User: What is the target?

Expert: It is a death on curing protein from Thermoactinomycetaceae, possibly a single domain of it.

User: Here are the target and the starting 79-residue minibinder.

Target: MVFLTLEEIVATHFLTMQRFDDESEAGIQFPDRLEAIVHRPMAESFGYEVHPTLWRKAAALTQSLVQDHPFHNGNKRTALAALGTFLRLNGYLLTLTNRDAEELMVAIATDDRYKGDNGLTLLSQEIEQVTIDREKYEKDDEG

Binder: RSKRERLREFFEALLKKKRLFDEKGSPEFFSDLVTVFVRFLKSAGVKLTEEEIKKLVKFFDRGASVDEVLDFIDEIEEE

Backbone model:
């Protein structure tokens, strides 16, 4: 399992903000929150992983980036970019269109269904449904 | 092998991969390359602040030369 580090999420944030020409509003607003968010996918309790599947880990990272607002702006954009990178580093591809992915980030921010542990479970299921195994996809496409 | 030489070799290999993917038009791959380089810098003992990460991202975006990036890393470590 490959996890994103603090520095990698910060790099993702600045790349995203630069891409959308919003650099003046970029930067970390709440450093302690960002640190906690980075470690959330790795959380353990009683020697067991709190988020045992790739999908729950991805959901935990994404939910927190959107809802805990660690950056001054661009938290939804950063969350989407970080989700995509996390999945790709672990061998998976997100299949949502850009529009549907953006709508999902907005829903995570605004819809009470995505709050709390019940929201984490829902988001984990939805991410899994729109994600494919890169190796299997590329082999099928070639053959 | 010196740290600068190791960084040069890694960065040149990374740029070679970037050119291949720029021809295919995959901005997601470019973001992944930046992430891999930041990870490599941390593993090589380079400590990056928020502002230094911001500057590094700008170097990648504007297509800075290998020597410009290496000079920037040397400046970070001279404090």

Where is the site?

Expert: The binder's second and third helices lie on a mostly helical surface, where the target's nonpolar Ala11, Phe14 and Leu15 are flanked by charged Glu7, Glu8 and Arg88. All structures and binding outcomes here are predictions from modelling, not measurements.

User: I'll call the best design so far the parent sequence. The binder's Glu28 rests on target Arg88, and its Ile53 on Glu7, Val10 and Ala11. Is my colleague right that Glu28Asp/Ile53Val binds more poorly?

Expert: Yes, it is predicted to bind far more poorly, with no reliable pose. Both side chains lose a carbon and may fall short of the target, but their effects cannot be separated.

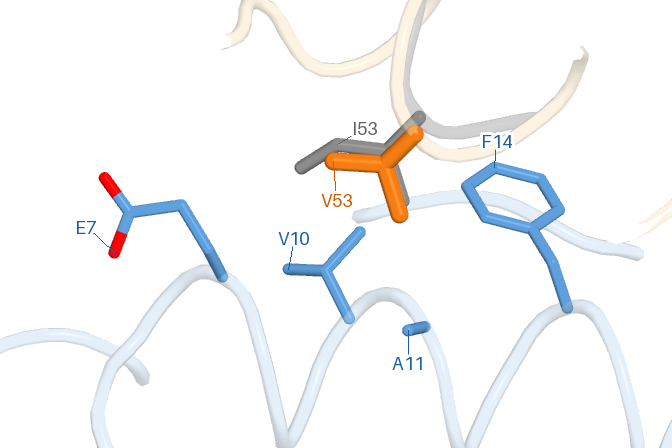
Ile53Val beside target Glu7, Val10, Ala11 and Phe14, with the old side chain gray, the new one orange and target residues blue. These views use one predicted model apiece and draw its polar contacts as dashes; the text follows the consensus of the predictions, so the two can differ.

User: I'm thinking about Lys58Gln. The lysine forms a salt bridge with target Glu23. Worth it?

Expert: Not for binding; little change is expected. The glutamine loses the bridge and only grazes target Gln18, which suggests that this charge pair contributes little. The parent sequence stays.

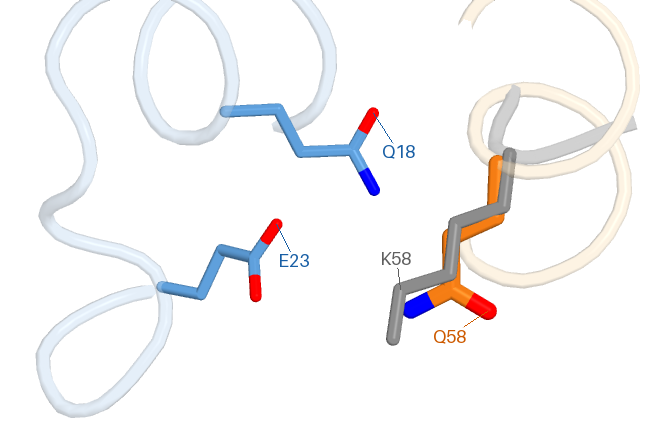
Lys58Gln with target Gln18 and Glu23.

User: Binder Lys42 pairs with target Glu7, and Val57 sits against Ala11, Phe14 and Leu15. Suppose Lys42Tyr/Val57Tyr were present. Would this become a poorer binder?

Expert: Yes, a much poorer one in the predictions, without a dependable placement. The missing charge pair or a ring crowding the valine's space could be responsible.

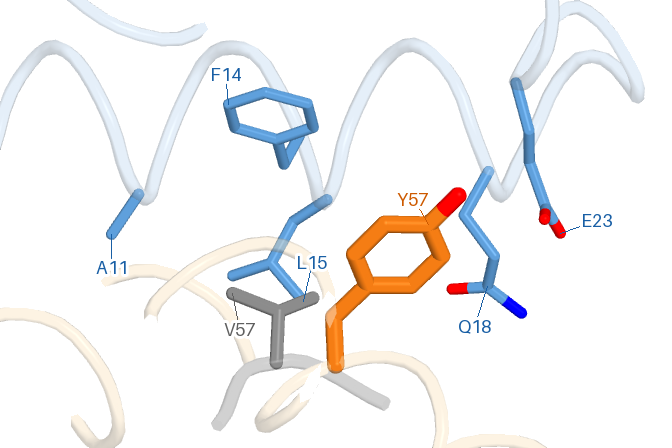
Val57Tyr with target Ala11, Phe14 and Leu15.

User: Binder Glu50 lies against target Phe14 and Ile28, hydrogen bonding to the Ile28 backbone. Report the expected outcome of Glu50Asp.

Expert: Binding is likely to be severely impaired, and no convincing pose emerges. The charge is unchanged, so length probably matters: aspartate may not reach that backbone.

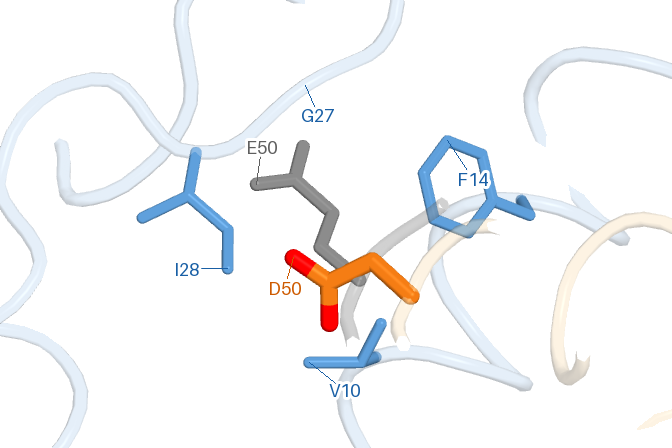
Glu50Asp with target Phe14, Gly27 and Ile28.

User: Summarise the consequence of Glu50Met, replacing that same hydrogen-bonding glutamate.

Expert: Predicted binding is reduced, though less than with aspartate. Methionine contacts target Leu6, Val10 and Ile28, but the hydrogen bond and Phe14 contact are gone. The position seems to need both reach and a polar tip.

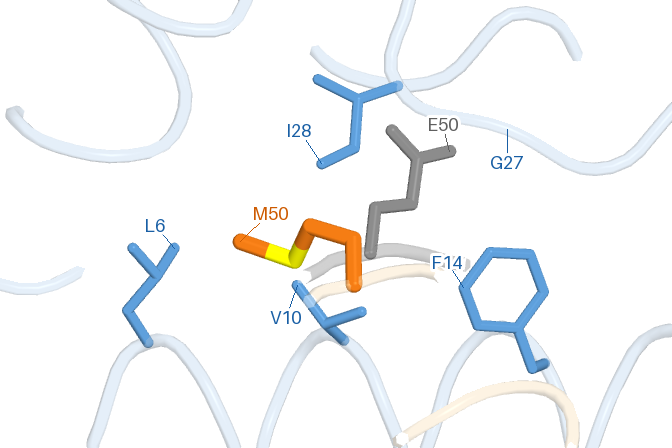
Glu50Met with target Leu6, Val10 and Ile28.

User: Binder Arg39 forms a salt bridge with target Glu8 and a hydrogen bond to the Phe3 backbone, while Lys58 pairs with Glu23. Does Arg39Gln/Lys58Glu retain less affinity than the parent sequence?

Expert: Yes, far less is predicted, and the pose is uncertain. Since Lys58Gln is tolerated, losing the arginine is a plausible cause, but Glu58 might also repel target Glu23.

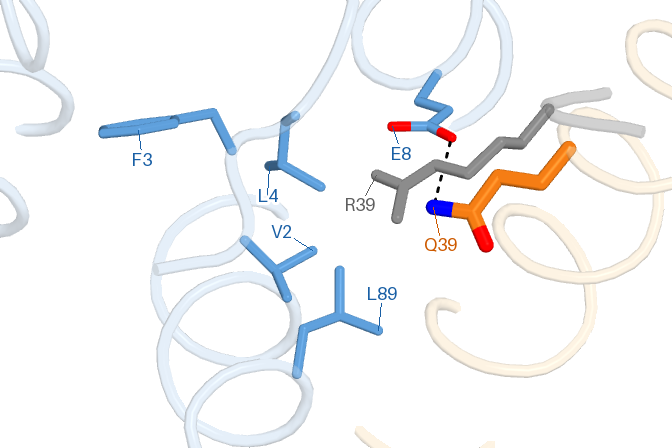
Arg39Gln with target Phe3, Leu4 and Glu8.

User: My colleague thinks Val57Glu weakens binding. That is the valine against target Ala11, Phe14 and Leu15. Is it true?

Expert: Yes, a large loss is predicted, with no trustworthy pose. Burying a carboxylate against nonpolar side chains probably strips away its water and offers no partner in return.

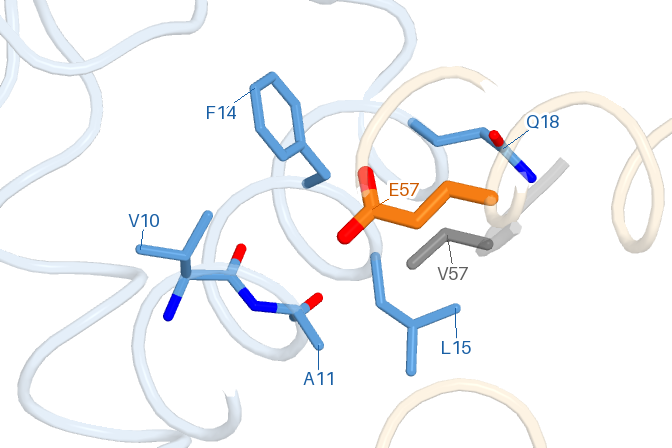
Val57Glu overlaid on the parent pose, with target Ala11, Phe14 and Leu15.

User: Binder Pro27 just brushes target Arg19, and Ile53 contacts Glu7, Val10 and Ala11. Is Pro27Ala/Ile53Pro worth trying?

Expert: Probably not; binding is predicted to fall sharply, and the model finds no settled arrangement. Proline lacks a backbone amide hydrogen and could disrupt the third helix, although that substitution is not tested alone.

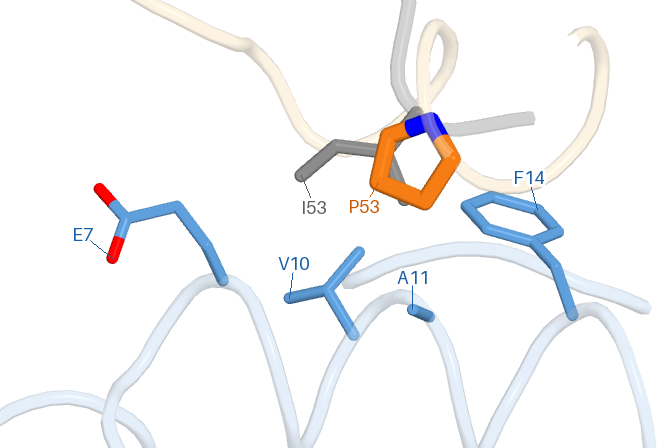
Ile53Pro overlaid on the parent pose, with target Glu7, Val10 and Ala11.

User: Suppose Arg39Tyr replaced the arginine that holds target Glu8 and the Phe3 backbone. Would the binder be poorer?

Expert: Yes, it is expected to be far poorer, and cannot be placed reliably. Tyrosine cannot form the salt bridge, so this single change supports the idea that arginine's charge and hydrogen bonding anchor the binder.

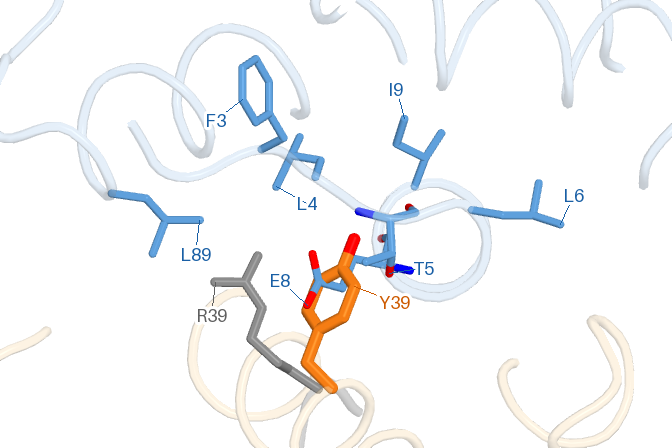
Arg39Tyr overlaid on the parent pose, with target Phe3, Leu4 and Glu8.

User: Binder Leu48, in a loop, skims target Glu7, and Lys54 lies on Phe14. Report the expected outcome of Leu48Tyr/Lys54Leu.

Expert: Binding is likely to be greatly impaired, with no credible pose. The contacts don't explain this, since leucine could in principle suit a phenylalanine neighbour, and either substitution may be responsible.

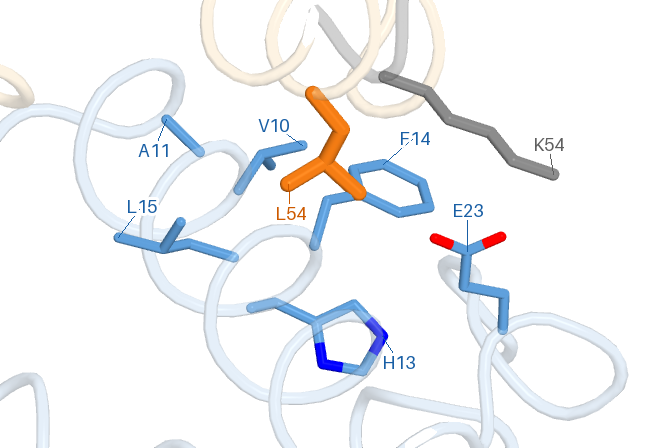
Lys54Leu overlaid on the parent pose, with target Ala11, Phe14 and Leu15.

User: Binder Ser31 makes only glancing contact with target Leu15 and Thr85. Summarise the consequence of Ser31Tyr.

Expert: Predicted binding is greatly enhanced. The tyrosine nestles against target Thr12, Leu15, Thr16 and Ala81, and hydrogen bonds to Thr16. It apparently fills room that serine leaves empty, with a ring for packing and a hydroxyl for a polar partner. Binder Asp61 takes up contact with Leu15 as Phe30 loses it, and Asp32 gives up its hydrogen bond to Thr85. This design becomes the parent sequence.

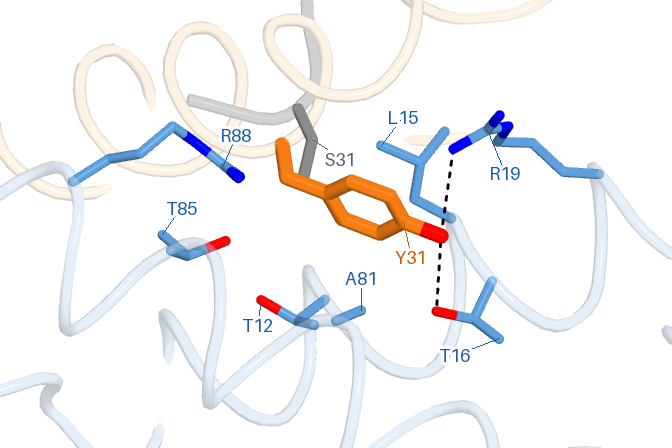
Ser31Tyr with target Thr12, Leu15, Thr16 and Ala81.

User: Binder Ser26 has no lasting target contact, and Pro27 hardly reaches Arg19. Does Ser26Asp/Pro27Val retain less affinity than the new parent sequence?

Expert: Yes, it is predicted to retain less. Val27 leans on target Arg19, while Asp26 makes no consistent contact. That doesn't explain the loss; perhaps the start of the second helix is disturbed.

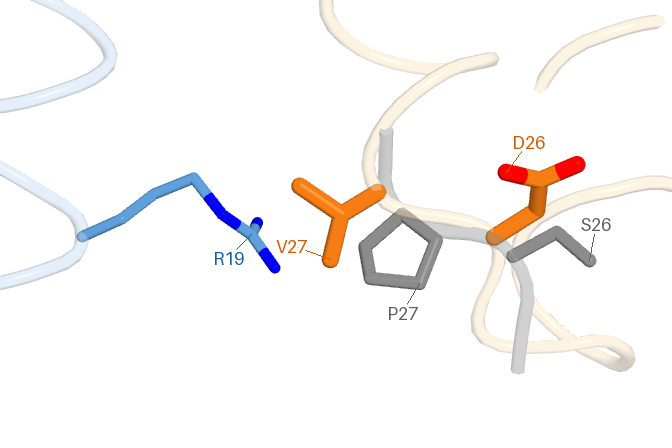
Ser26Asp/Pro27Val with target Arg19.

User: Val57Gln puts a neutral amide in place of the valine on target Ala11, Phe14 and Leu15. My colleague expects poorer binding. Do you agree?

Expert: Yes, it is predicted to be much poorer, with no reliable pose. Charge alone therefore seems not to explain the glutamate result. Tyrosine, glutamate and glutamine are all larger and more polar than valine, suggesting a snug nonpolar seat.

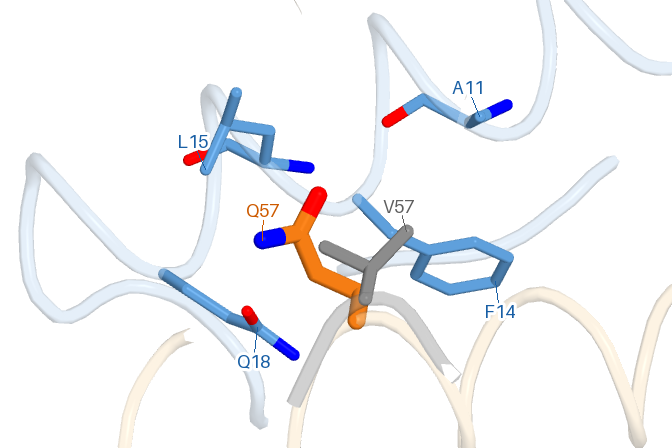
Val57Gln overlaid on the parent pose, with target Ala11, Phe14 and Leu15.

User: I'm considering Thr35Arg. The threonine rests against target Glu8. Worth it?

Expert: Probably not; binding is predicted to fall. Yet the arginine forms a salt bridge with Glu8 and touches Leu4 and Leu89, and binder Lys58 gains a backbone hydrogen bond with target Gln18. A bulky charge may sit poorly beside those leucines, or compete with binder Arg39 for Glu8.

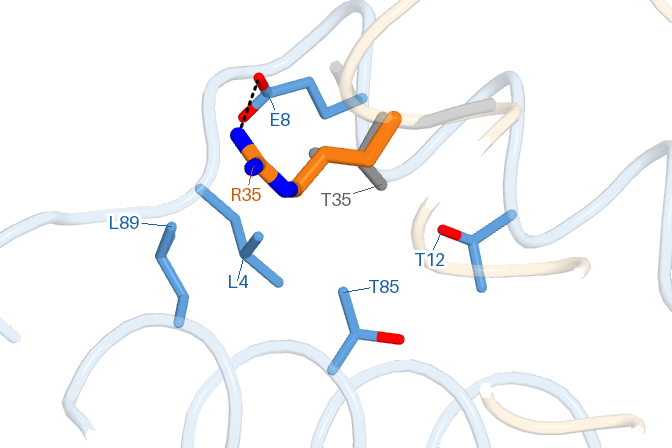
Thr35Arg with target Leu4, Glu8 and Leu89.

User: Suppose Pro27Glu/Thr35Val were present, replacing the proline that brushes target Arg19 and the threonine on Glu8. Would the binder be poorer?

Expert: No, it is predicted to be better. Glu27 forms a salt bridge with target Arg19, and Val35 contacts Leu4 as well as Glu8. Binder Asp61 also pairs with Arg19, while Lys54 and Lys58 gain backbone hydrogen bonds with Gln18. Complementary charge and a nonpolar side chain of threonine's shape could both help, so neither gets sole credit. Both carry forward into the parent sequence.

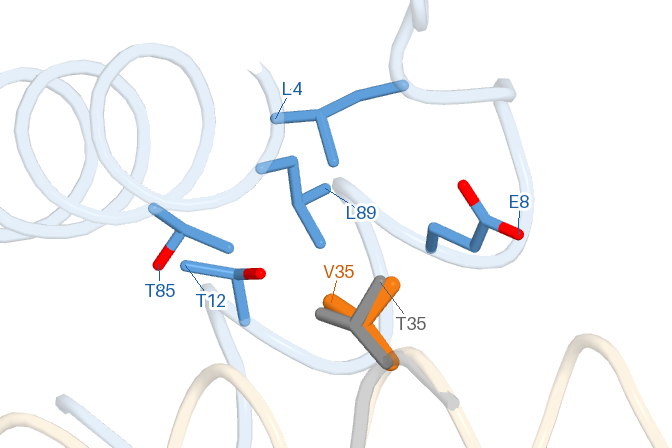
Thr35Val with target Leu4 and Glu8.

User: Binder Val38 lies against target Glu7 and Glu8, and Glu51 has no regular contact. Report the expected outcome of Val38Phe/Glu51Ala.

Expert: Binding is likely to be impaired. Phe38 contacts target Ala11 instead, and Ala51 stays clear. The Glu27 bridge to Arg19 disappears, as does the packing of binder Phe29 on Arg88 and Lys42 on Glu7. The ring may shift the helix, though an effect of Ala51 cannot be excluded.

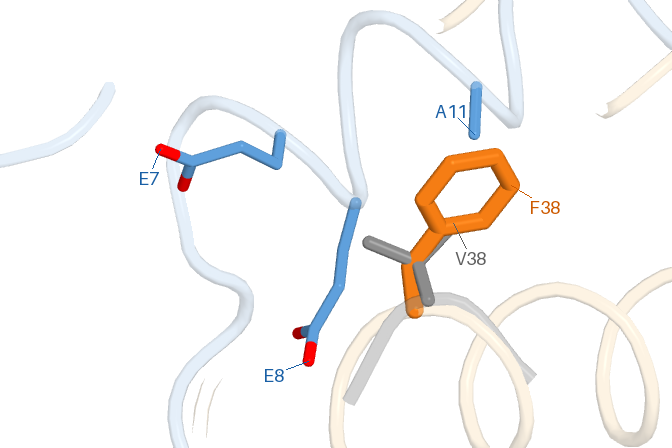
Val38Phe with target Glu7, Glu8 and Ala11.

User: Summarise the consequence of Glu27Val/Val35Ser, given that Glu27 pairs with target Arg19 and Val35 contacts Leu4 and Glu8.

Expert: Predicted binding is greatly reduced. Val27 touches Arg19 without a salt bridge, and Ser35 hydrogen bonds to Glu8 but leaves Leu4. Binder Phe30 regains Leu15, while Phe29 loses Arg88, Val34 loses Ala11 and Lys54 loses its bond with Gln18. The new hydrogen bond seems insufficient to replace the lost charge pair and packing, whose shares are unknown.

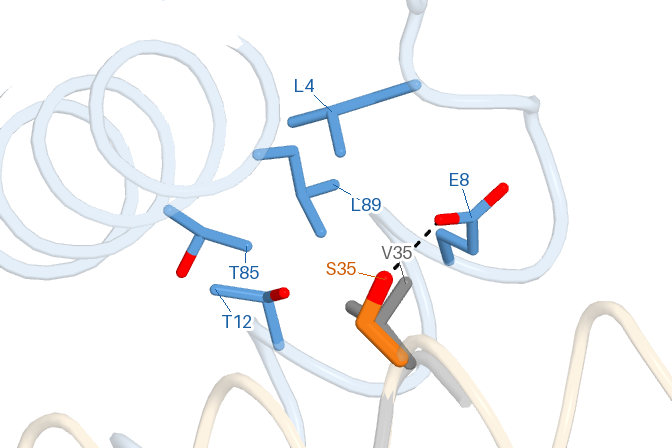
Val35Ser with target Leu4 and Glu8.

User: Binder Asp32 lies against target Arg88 and forms a salt bridge with it. Does Asp32Ala retain less affinity than the parent sequence?

Expert: Yes, much less is predicted. Alanine still touches Arg88 but cannot pair with its charge. Binder Glu28 loses its packing and backbone hydrogen bond with Arg88 and contacts Gly84 instead, while Tyr31 loses Thr12. The bridge probably steadies this whole stretch of helix.

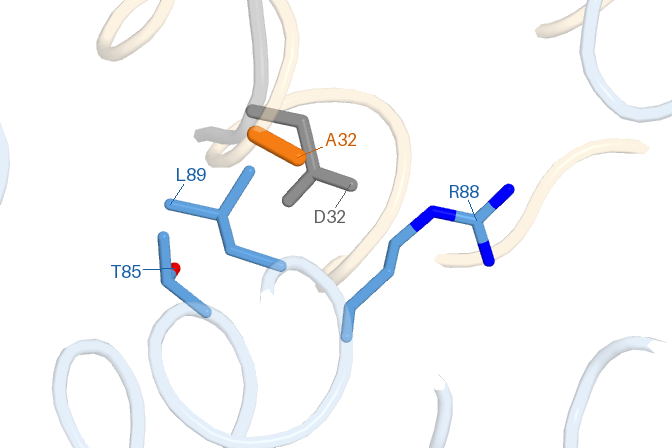
Asp32Ala with target Thr85, Arg88 and Leu89.

User: Which design is best overall?

Expert: The one carrying Pro27Glu/Ser31Tyr/Thr35Val, which has a confidently modelled interface and is predicted to bind far better than the start.

Its sequence is: RSKRERLREFFEALLKKKRLFDEKGSEEFFYDLVVVFVRFLKSAGVKLTEEEIKKLVKFFDRGASVDEVLDFIDEIEEE

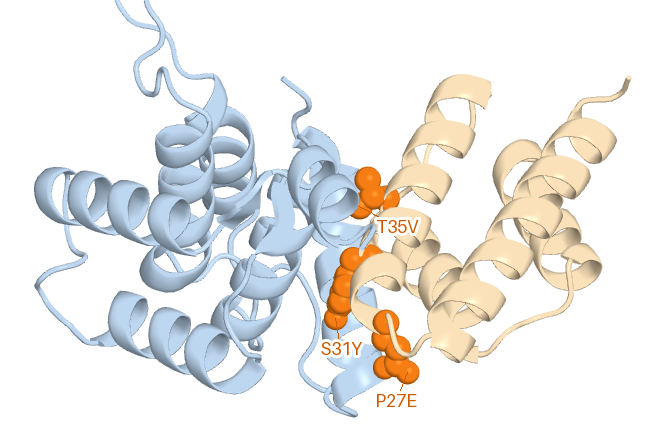
The final complex, with the target pale blue, the binder pale orange and the side chains that differ from the start as orange spheres.

User: What does this target want from a binder?

Expert: The predictions favor tyrosine at binder position 31, packed among target Thr12, Leu15 and Ala81 and hydrogen bonded to Thr16, along with a compact nonpolar valine at 57 against Ala11, Phe14 and Leu15. Around these, they favor three polar anchors on the binder: Asp32 for target Arg88, Arg39 for Glu8 and the Phe3 backbone, and a full-length Glu50 for the Ile28 backbone.

Binder Glu27, facing Arg19, and Val35, beside Leu4, are favored as a pair. Val38, Lys42, Ile53 and Lys54 seem worth keeping, though they are changed only in combinations, whereas position 58 tolerates glutamine.

The predictions argue against removing or shortening the anchors, against larger polar side chains at 57 and arginine at 35, and more tentatively against a ring at 38 or proline within the third helix.